Scientist: The target is an Immunity 53 family protein from bacteria.
Target sequence: MDALEWLQQWYLSQCDGDWEHDSGITIDTLDNPGWRMEINLWGTTFSDLTLERITVERTDDNWYHAWIENNKFELACGPLNLTEGIEVFKKLTER
Starting nanobody sequence: QVQLVESGGGLVQAGGSLRLSCAASGSSISNDLMGWYRQAPGKQRELVATIDSDGSTNYADSVKGRFTISRDNAKNTVYLQMNSLKPEDTAVYYCRHWKFSGRSLDAYWGQGTQVTVSS
Everything said here about binding, structures and outcomes alike, comes from computed predictions, not from measurements.

Scientist: Take F100 in CDR3, counting residues sequentially along the binder chain. It lies against the target's R36 and W67. True or false: F100→Y is predicted to cost the binder some of its binding to the target.

Colleague: True, the model expects some binding to be lost, so F100 stays. Y100 still lies on the target's R36 and gains an H-bond to it, but its contact with W67 is gone. Probably the added polar hydroxyl suits this patch less well than a plain aromatic ring, and the new H-bond doesn't make up for it.

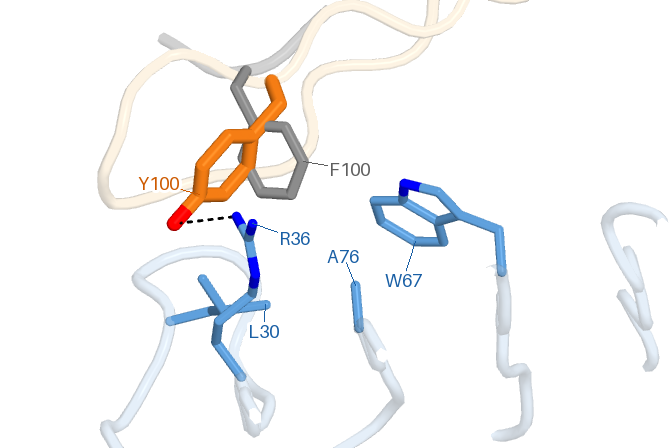
Close-up of F100→Y, with the old side chain in gray, the new one in orange and the target's L30, R36, W67 and A76 in blue. The close-ups each come from a single predicted structure, whose polar contacts are dashed; the text goes by what most predictions agree on, which may be fewer bonds.

Scientist: Next, S104, also in CDR3. It forms an H-bond with the target's N32. I'm curious whether S104→D is predicted to leave the target bound more firmly than the working design does.

Colleague: No, far less firmly by prediction, and S104 is kept. The model can't settle on a trustworthy placement for this candidate, so there are no new contacts to interpret. Charge is a likely culprit: the target's D28 and D31 are close to this loop, and another acid would be repelled by them.

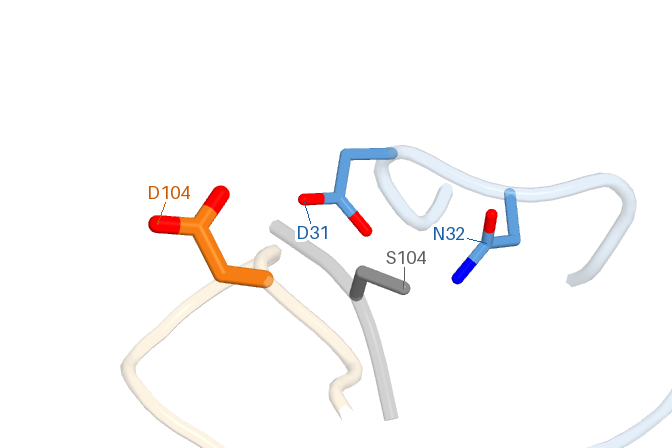
Close-up of S104→D beside the target's D31 and N32.

Scientist: Over in CDR2, D52 makes a salt bridge with the target's R53. Would D52→W leave the binder predicted to bind the target any differently from the working design?

Colleague: Yes, much more weakly in the predictions, so D52 remains. Here too the modelled complex is too uncertain to read contacts from. What is certain is that tryptophan has no negative charge to pair with the target's arginine, and that it is far bulkier. Either could contribute.

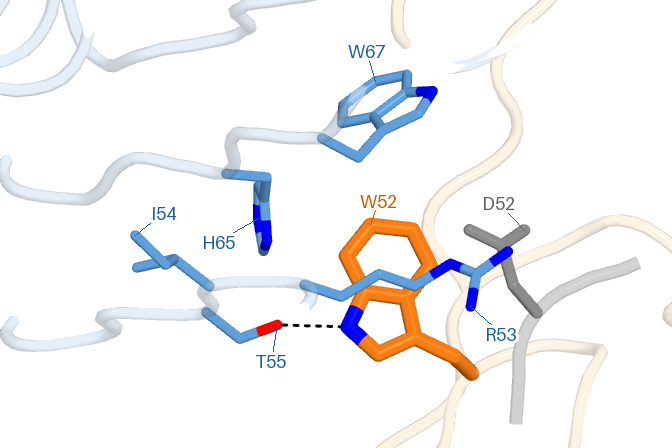
Close-up of D52→W, with the target's R53, I54, T55, H65 and W67 drawn.

Scientist: R103 in CDR3 looks busy. It has salt bridges with the target's D28 and D31, side-chain H-bonds to T29 and to T29's backbone, and a backbone-to-backbone H-bond with D31. Is predicted binding diminished in the R103→N candidate?

Colleague: No, it comes out about level. That is no gain, so R103 stays in the working design. N103 can't form the salt bridges, yet it keeps the H-bond to the backbone of the target's T29 and the backbone pairing with D31, and it rests against D31. Perhaps those surviving polar contacts offset the lost charge pairs.

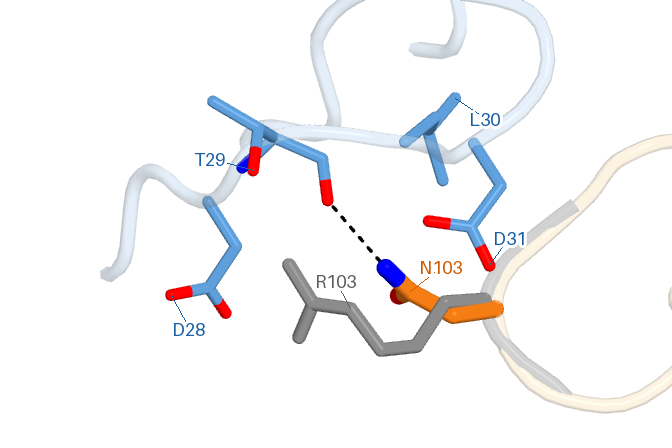
Close-up of R103→N near the target's D28, T29, L30 and D31.

Scientist: Back to D52 and its salt bridge with the target's R53. Does the D52→E candidate show enhanced predicted affinity over the working design?

Colleague: No, the two are predicted to be comparable, and D52 is retained. E52 in the binder keeps the salt bridge with the target's R53 and also lies against it. Elsewhere, the binder's L47 picks up a contact with the target's T55, while R103 loses its salt bridge with D28. The simplest reading is that the acid's charge matters here more than its length.

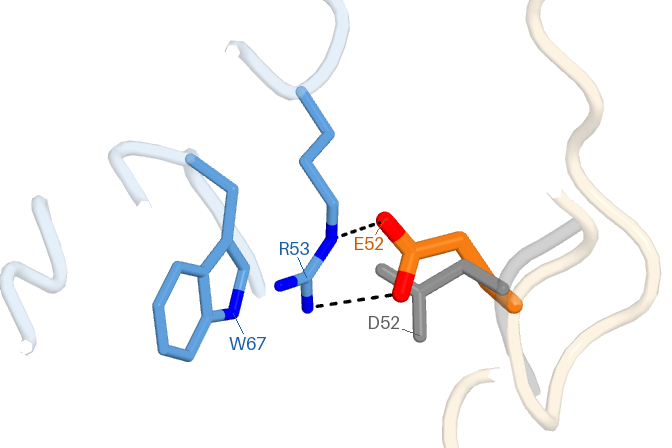
Close-up of D52→E, with the target's R53 and W67 drawn.

Scientist: Return to F100, which covers the target's R36 and W67. True or false: F100→H is predicted to cost the binder some of its binding.

Colleague: True, and the predicted loss is large. F100 stays. The model gives no dependable arrangement for this candidate, so its contacts are unknown. Histidine does have a ring, but a smaller and more polar one than phenylalanine's, which probably makes it a poor match for a greasy contact.

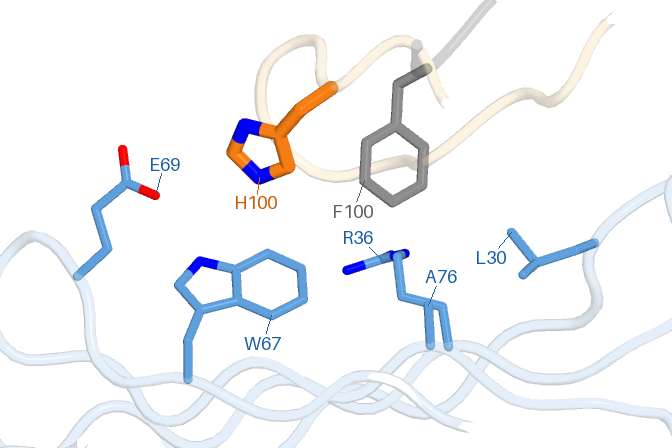
Close-up of F100→H among the target's L30, R36, W67, E69 and A76.

Scientist: In CDR2, N58 forms an H-bond with the target's E52. I'd like your insight on N58→S: is it predicted to hold the target more firmly than the working design does?

Colleague: Yes, more firmly according to the model, so S58 is carried forward. S58 keeps the H-bond to the target's E52 and now sits closely against it, and the binder's L47 gains a contact with T55. A smaller polar side chain may simply fit better beside that glutamate.

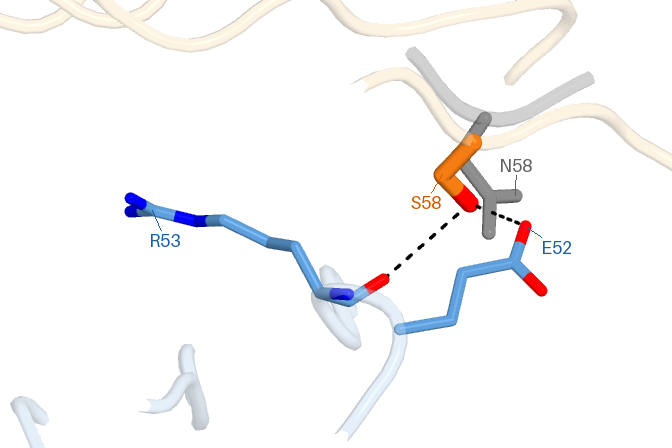
Close-up of N58→S beside the target's E52 and R53.

Scientist: With S58 in place, consider S104 again, with its H-bond to the target's N32. Would S104→P change the predicted binding?

Colleague: Yes, it is predicted to be much weaker, and S104 stays. No reliable pose emerges, so the contacts can't be compared. Proline has no hydroxyl with which to replace serine's H-bond, and its rigid ring may also disturb the loop.

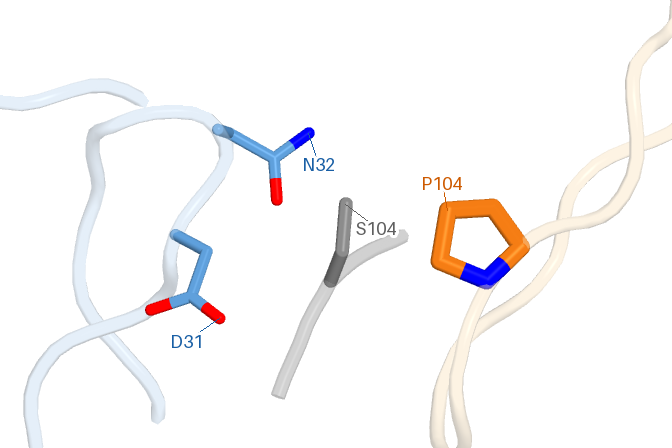
Close-up of S104→P near the target's D31 and N32, with the variant laid onto the earlier design's pose.

Scientist: W98 in CDR3 lies against the target's T55, E57 and H65, and it H-bonds to both E57 and H65. Is predicted binding diminished in the W98→L candidate?

Colleague: Yes, severely diminished by prediction, so W98 is kept. L98 only grazes the target's R53 and H65. The binder's L47 also loses its contact with T55, and R103 its salt bridge with D28. Leucine is smaller and can't form side-chain H-bonds, which probably explains much of the loss.

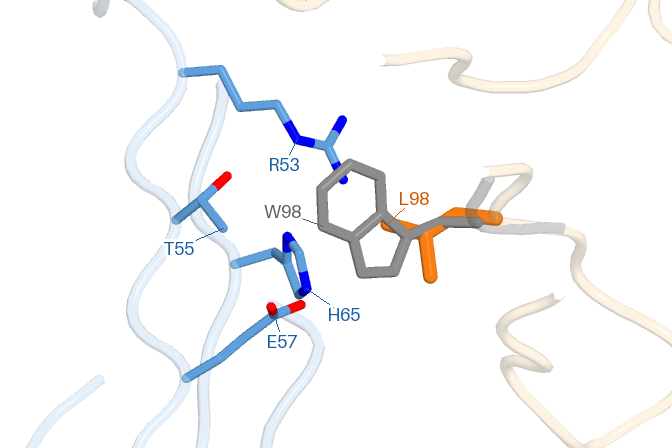
Close-up of W98→L, with the target's R53, T55, E57 and H65 drawn.

Scientist: S104 once more, still H-bonded to the target's N32. Does S104→K show enhanced predicted affinity over the working design?

Colleague: Yes, enhanced in the predictions, and K104 joins S58 in the working design. K104 gives up serine's H-bond but lies along the target's D31 and N32. S58's H-bond to the target's E52 is no longer seen, though the two still touch. A positive charge next to an acidic stretch is the likely benefit, even though no formal salt bridge is modelled.

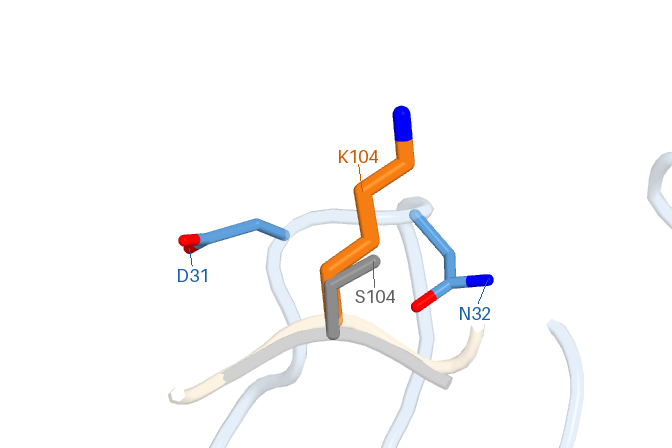
Close-up of S104→K alongside the target's D31 and N32.

Scientist: S58 now only rests against the target's E52. True or false: S58→G is predicted to cost the binder some of its binding.

Colleague: True, some is predicted to be lost, and S58 stays. G58 hardly reaches the target's E52. Glycine has no side chain to fill the space or offer a polar group, so even serine's small contribution seems worth having.

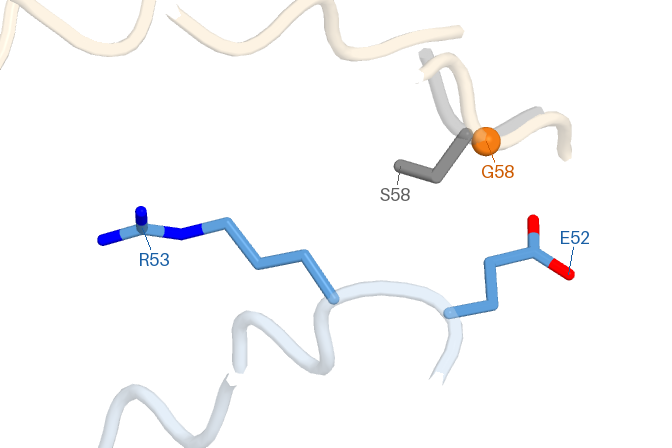
Close-up of S58→G near the target's E52 and R53.

Scientist: L105 in CDR3 lies on the target's W63, and its own backbone H-bonds to N32. I'm curious whether L105→H is predicted to bind the target more firmly than the working design.

Colleague: No, far less firmly by prediction, so L105 remains. The model has no confidence in any placement of this candidate. Histidine could in principle keep a backbone H-bond, so the likelier problem is swapping a greasy side chain for a more polar one against the target's tryptophan.

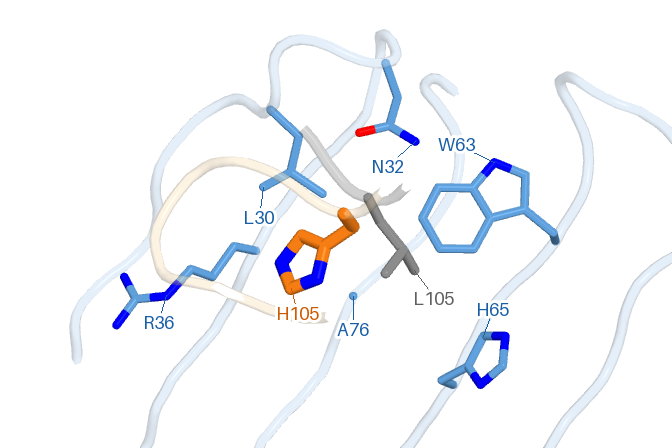
Close-up of L105→H, with the target's L30, N32, R36, W63, H65 and A76 drawn.

Scientist: F100 still covers the target's R36 and W67. Would F100→G make the binder's predicted binding any different?

Colleague: Yes, much weaker in the model, and F100 is kept. The predicted pose is too unsure to show what G100 touches. Glycine removes the entire aromatic side chain, leaving nothing to cover that patch, and it may also loosen the loop.

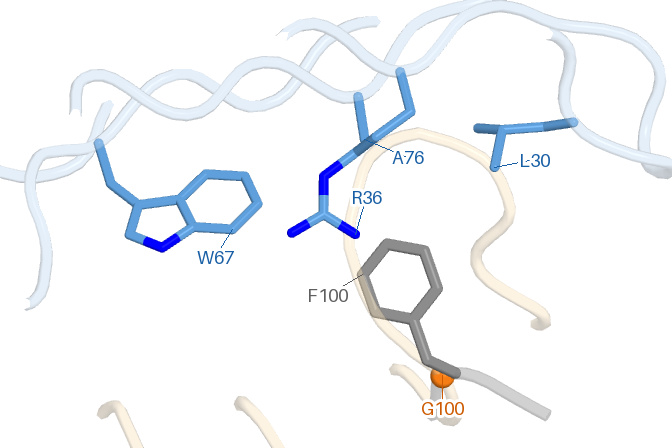
Close-up of F100→G near the target's L30, R36, W67 and A76, with the variant laid onto the earlier design's pose.

Scientist: What about alanine there, given the same contacts with the target's R36 and W67? Is predicted binding diminished in the F100→A candidate?

Colleague: Yes, heavily diminished by prediction, so F100 stays. Again there is no pose solid enough to interpret. Alanine is nonpolar but tiny, which suggests that greasiness without size isn't enough at this position.

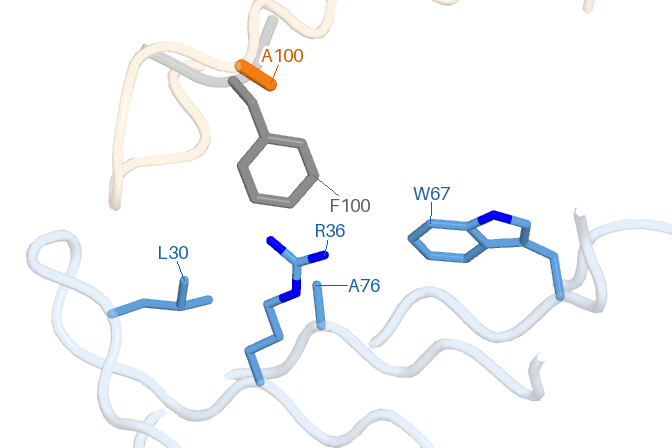
Close-up of F100→A, with the target's L30, R36, W67 and A76 drawn.

Scientist: And in the other direction, F100→W, again starting from contacts with the target's R36 and W67? Does it show enhanced predicted affinity over the working design?

Colleague: Yes, enhanced according to the model, and W100 is carried forward with S58 and K104. W100 stays on the target's R36 and adds L30 and A76, though W67 drops off its contacts. A larger aromatic surface covering more of the greasy patch is the probable reason.

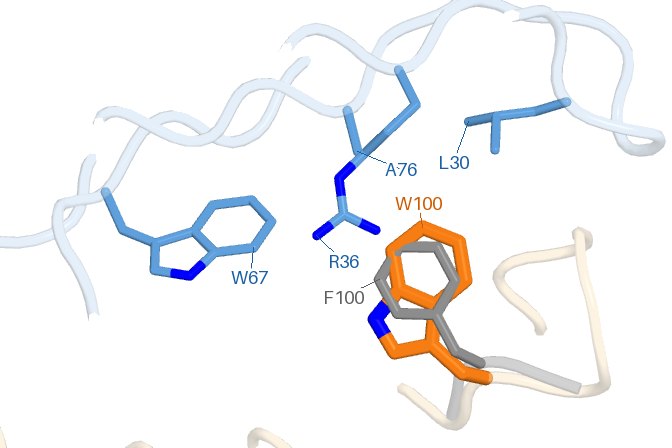
Close-up of F100→W among the target's L30, R36, W67 and A76.

Scientist: T57 in CDR2 comes only marginally near the target's E52. True or false: T57→L is predicted to cost the binder some of its binding.

Colleague: False, predicted binding is retained, but with no gain, so T57 stays. L57 has the same marginal contact with the target's E52. A side chain at the rim of the interface probably has little influence either way.

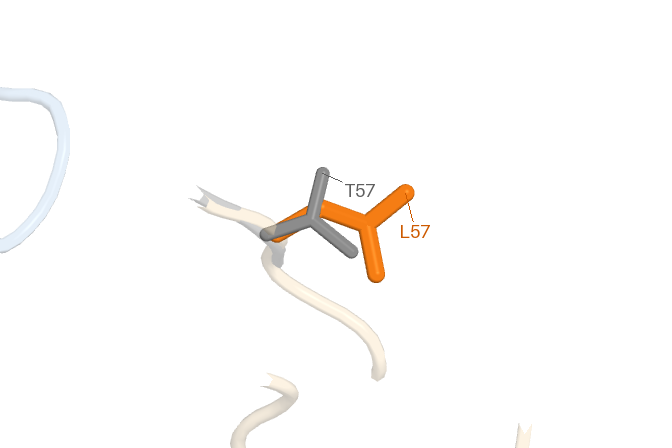
Close-up of T57→L, where no target residue is close enough to be drawn.

Scientist: Now D52 in this new setting. It keeps its salt bridge with the target's R53 but sits near E69, which carries the same negative charge. Is D52→E predicted to bind more firmly than the working design?

Colleague: No, just about as firmly, so D52 is retained. E52 in the binder keeps the salt bridge with R53, and the closeness to E69 is no longer flagged. S58 regains an H-bond to the target's E52, and R103 gains a salt bridge with D31. The contacts alone would suggest a gain, and they don't explain why none is predicted.

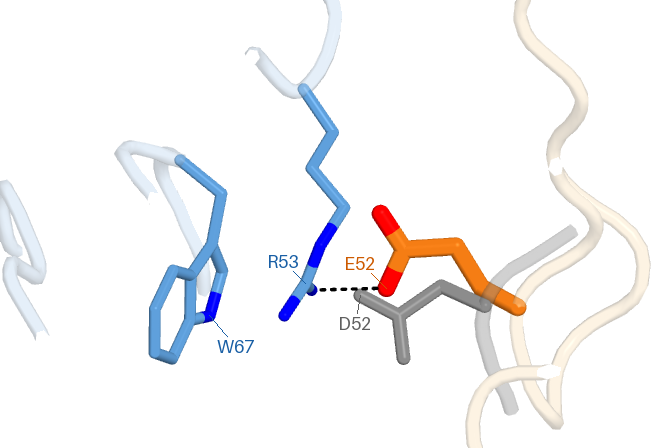
Close-up of D52→E, with the target's R53 and W67 drawn.

Scientist: So which design comes out on top?

Colleague: The one with N58→S, S104→K and F100→W together. It is predicted to bind far better than the starting design, and its modelled interface is confident.
Final binder sequence: QVQLVESGGGLVQAGGSLRLSCAASGSSISNDLMGWYRQAPGKQRELVATIDSDGSTSYADSVKGRFTISRDNAKNTVYLQMNSLKPEDTAVYYCRHWKWSGRKLDAYWGQGTQVTVSS

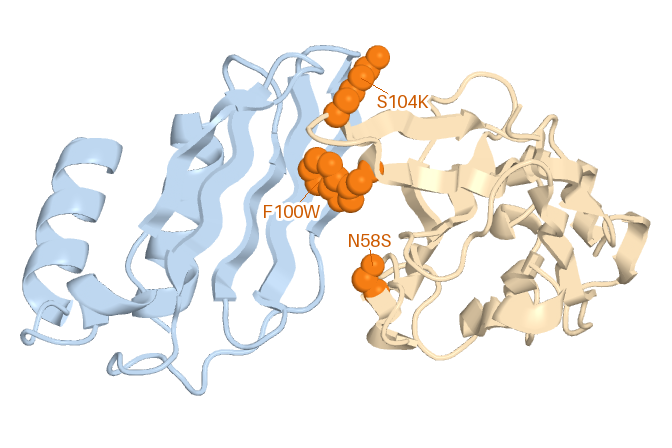
The whole final complex, with the target in pale blue, the binder in pale orange, and the side chains that differ from the start as orange spheres.

Scientist: What does this target want from a binder, then?

Colleague: Mostly a well-filled CDR3. At 100, the predictions favor a large, greasy aromatic: tryptophan over phenylalanine, with tyrosine behind and histidine, alanine and glycine far behind. At 98, keep tryptophan, which combines broad contact with H-bonds to the target's E57 and H65; leucine, the only alternative tried, fares badly. At 105, keep leucine against W63 and H65, and avoid histidine.

Scientist: And the charged parts?

Colleague: Near the target's D31 and N32, position 104 favors lysine over serine, while aspartate and proline should be avoided. At 52, an acid facing the target's R53 is favored. Aspartate and glutamate look interchangeable, and tryptophan is a poor choice. R103 pairs with the target's acids, yet asparagine does about as well, so its charge doesn't look essential.

Scientist: What about the rest of CDR2?

Colleague: At 58, a small polar serine beside the target's E52 is favored over both asparagine and glycine. Position 57 seems indifferent to threonine or leucine. R96 and Y37 both contact the target's E57, and L33 touches R53, but none of those three was varied, so their importance is still an open question.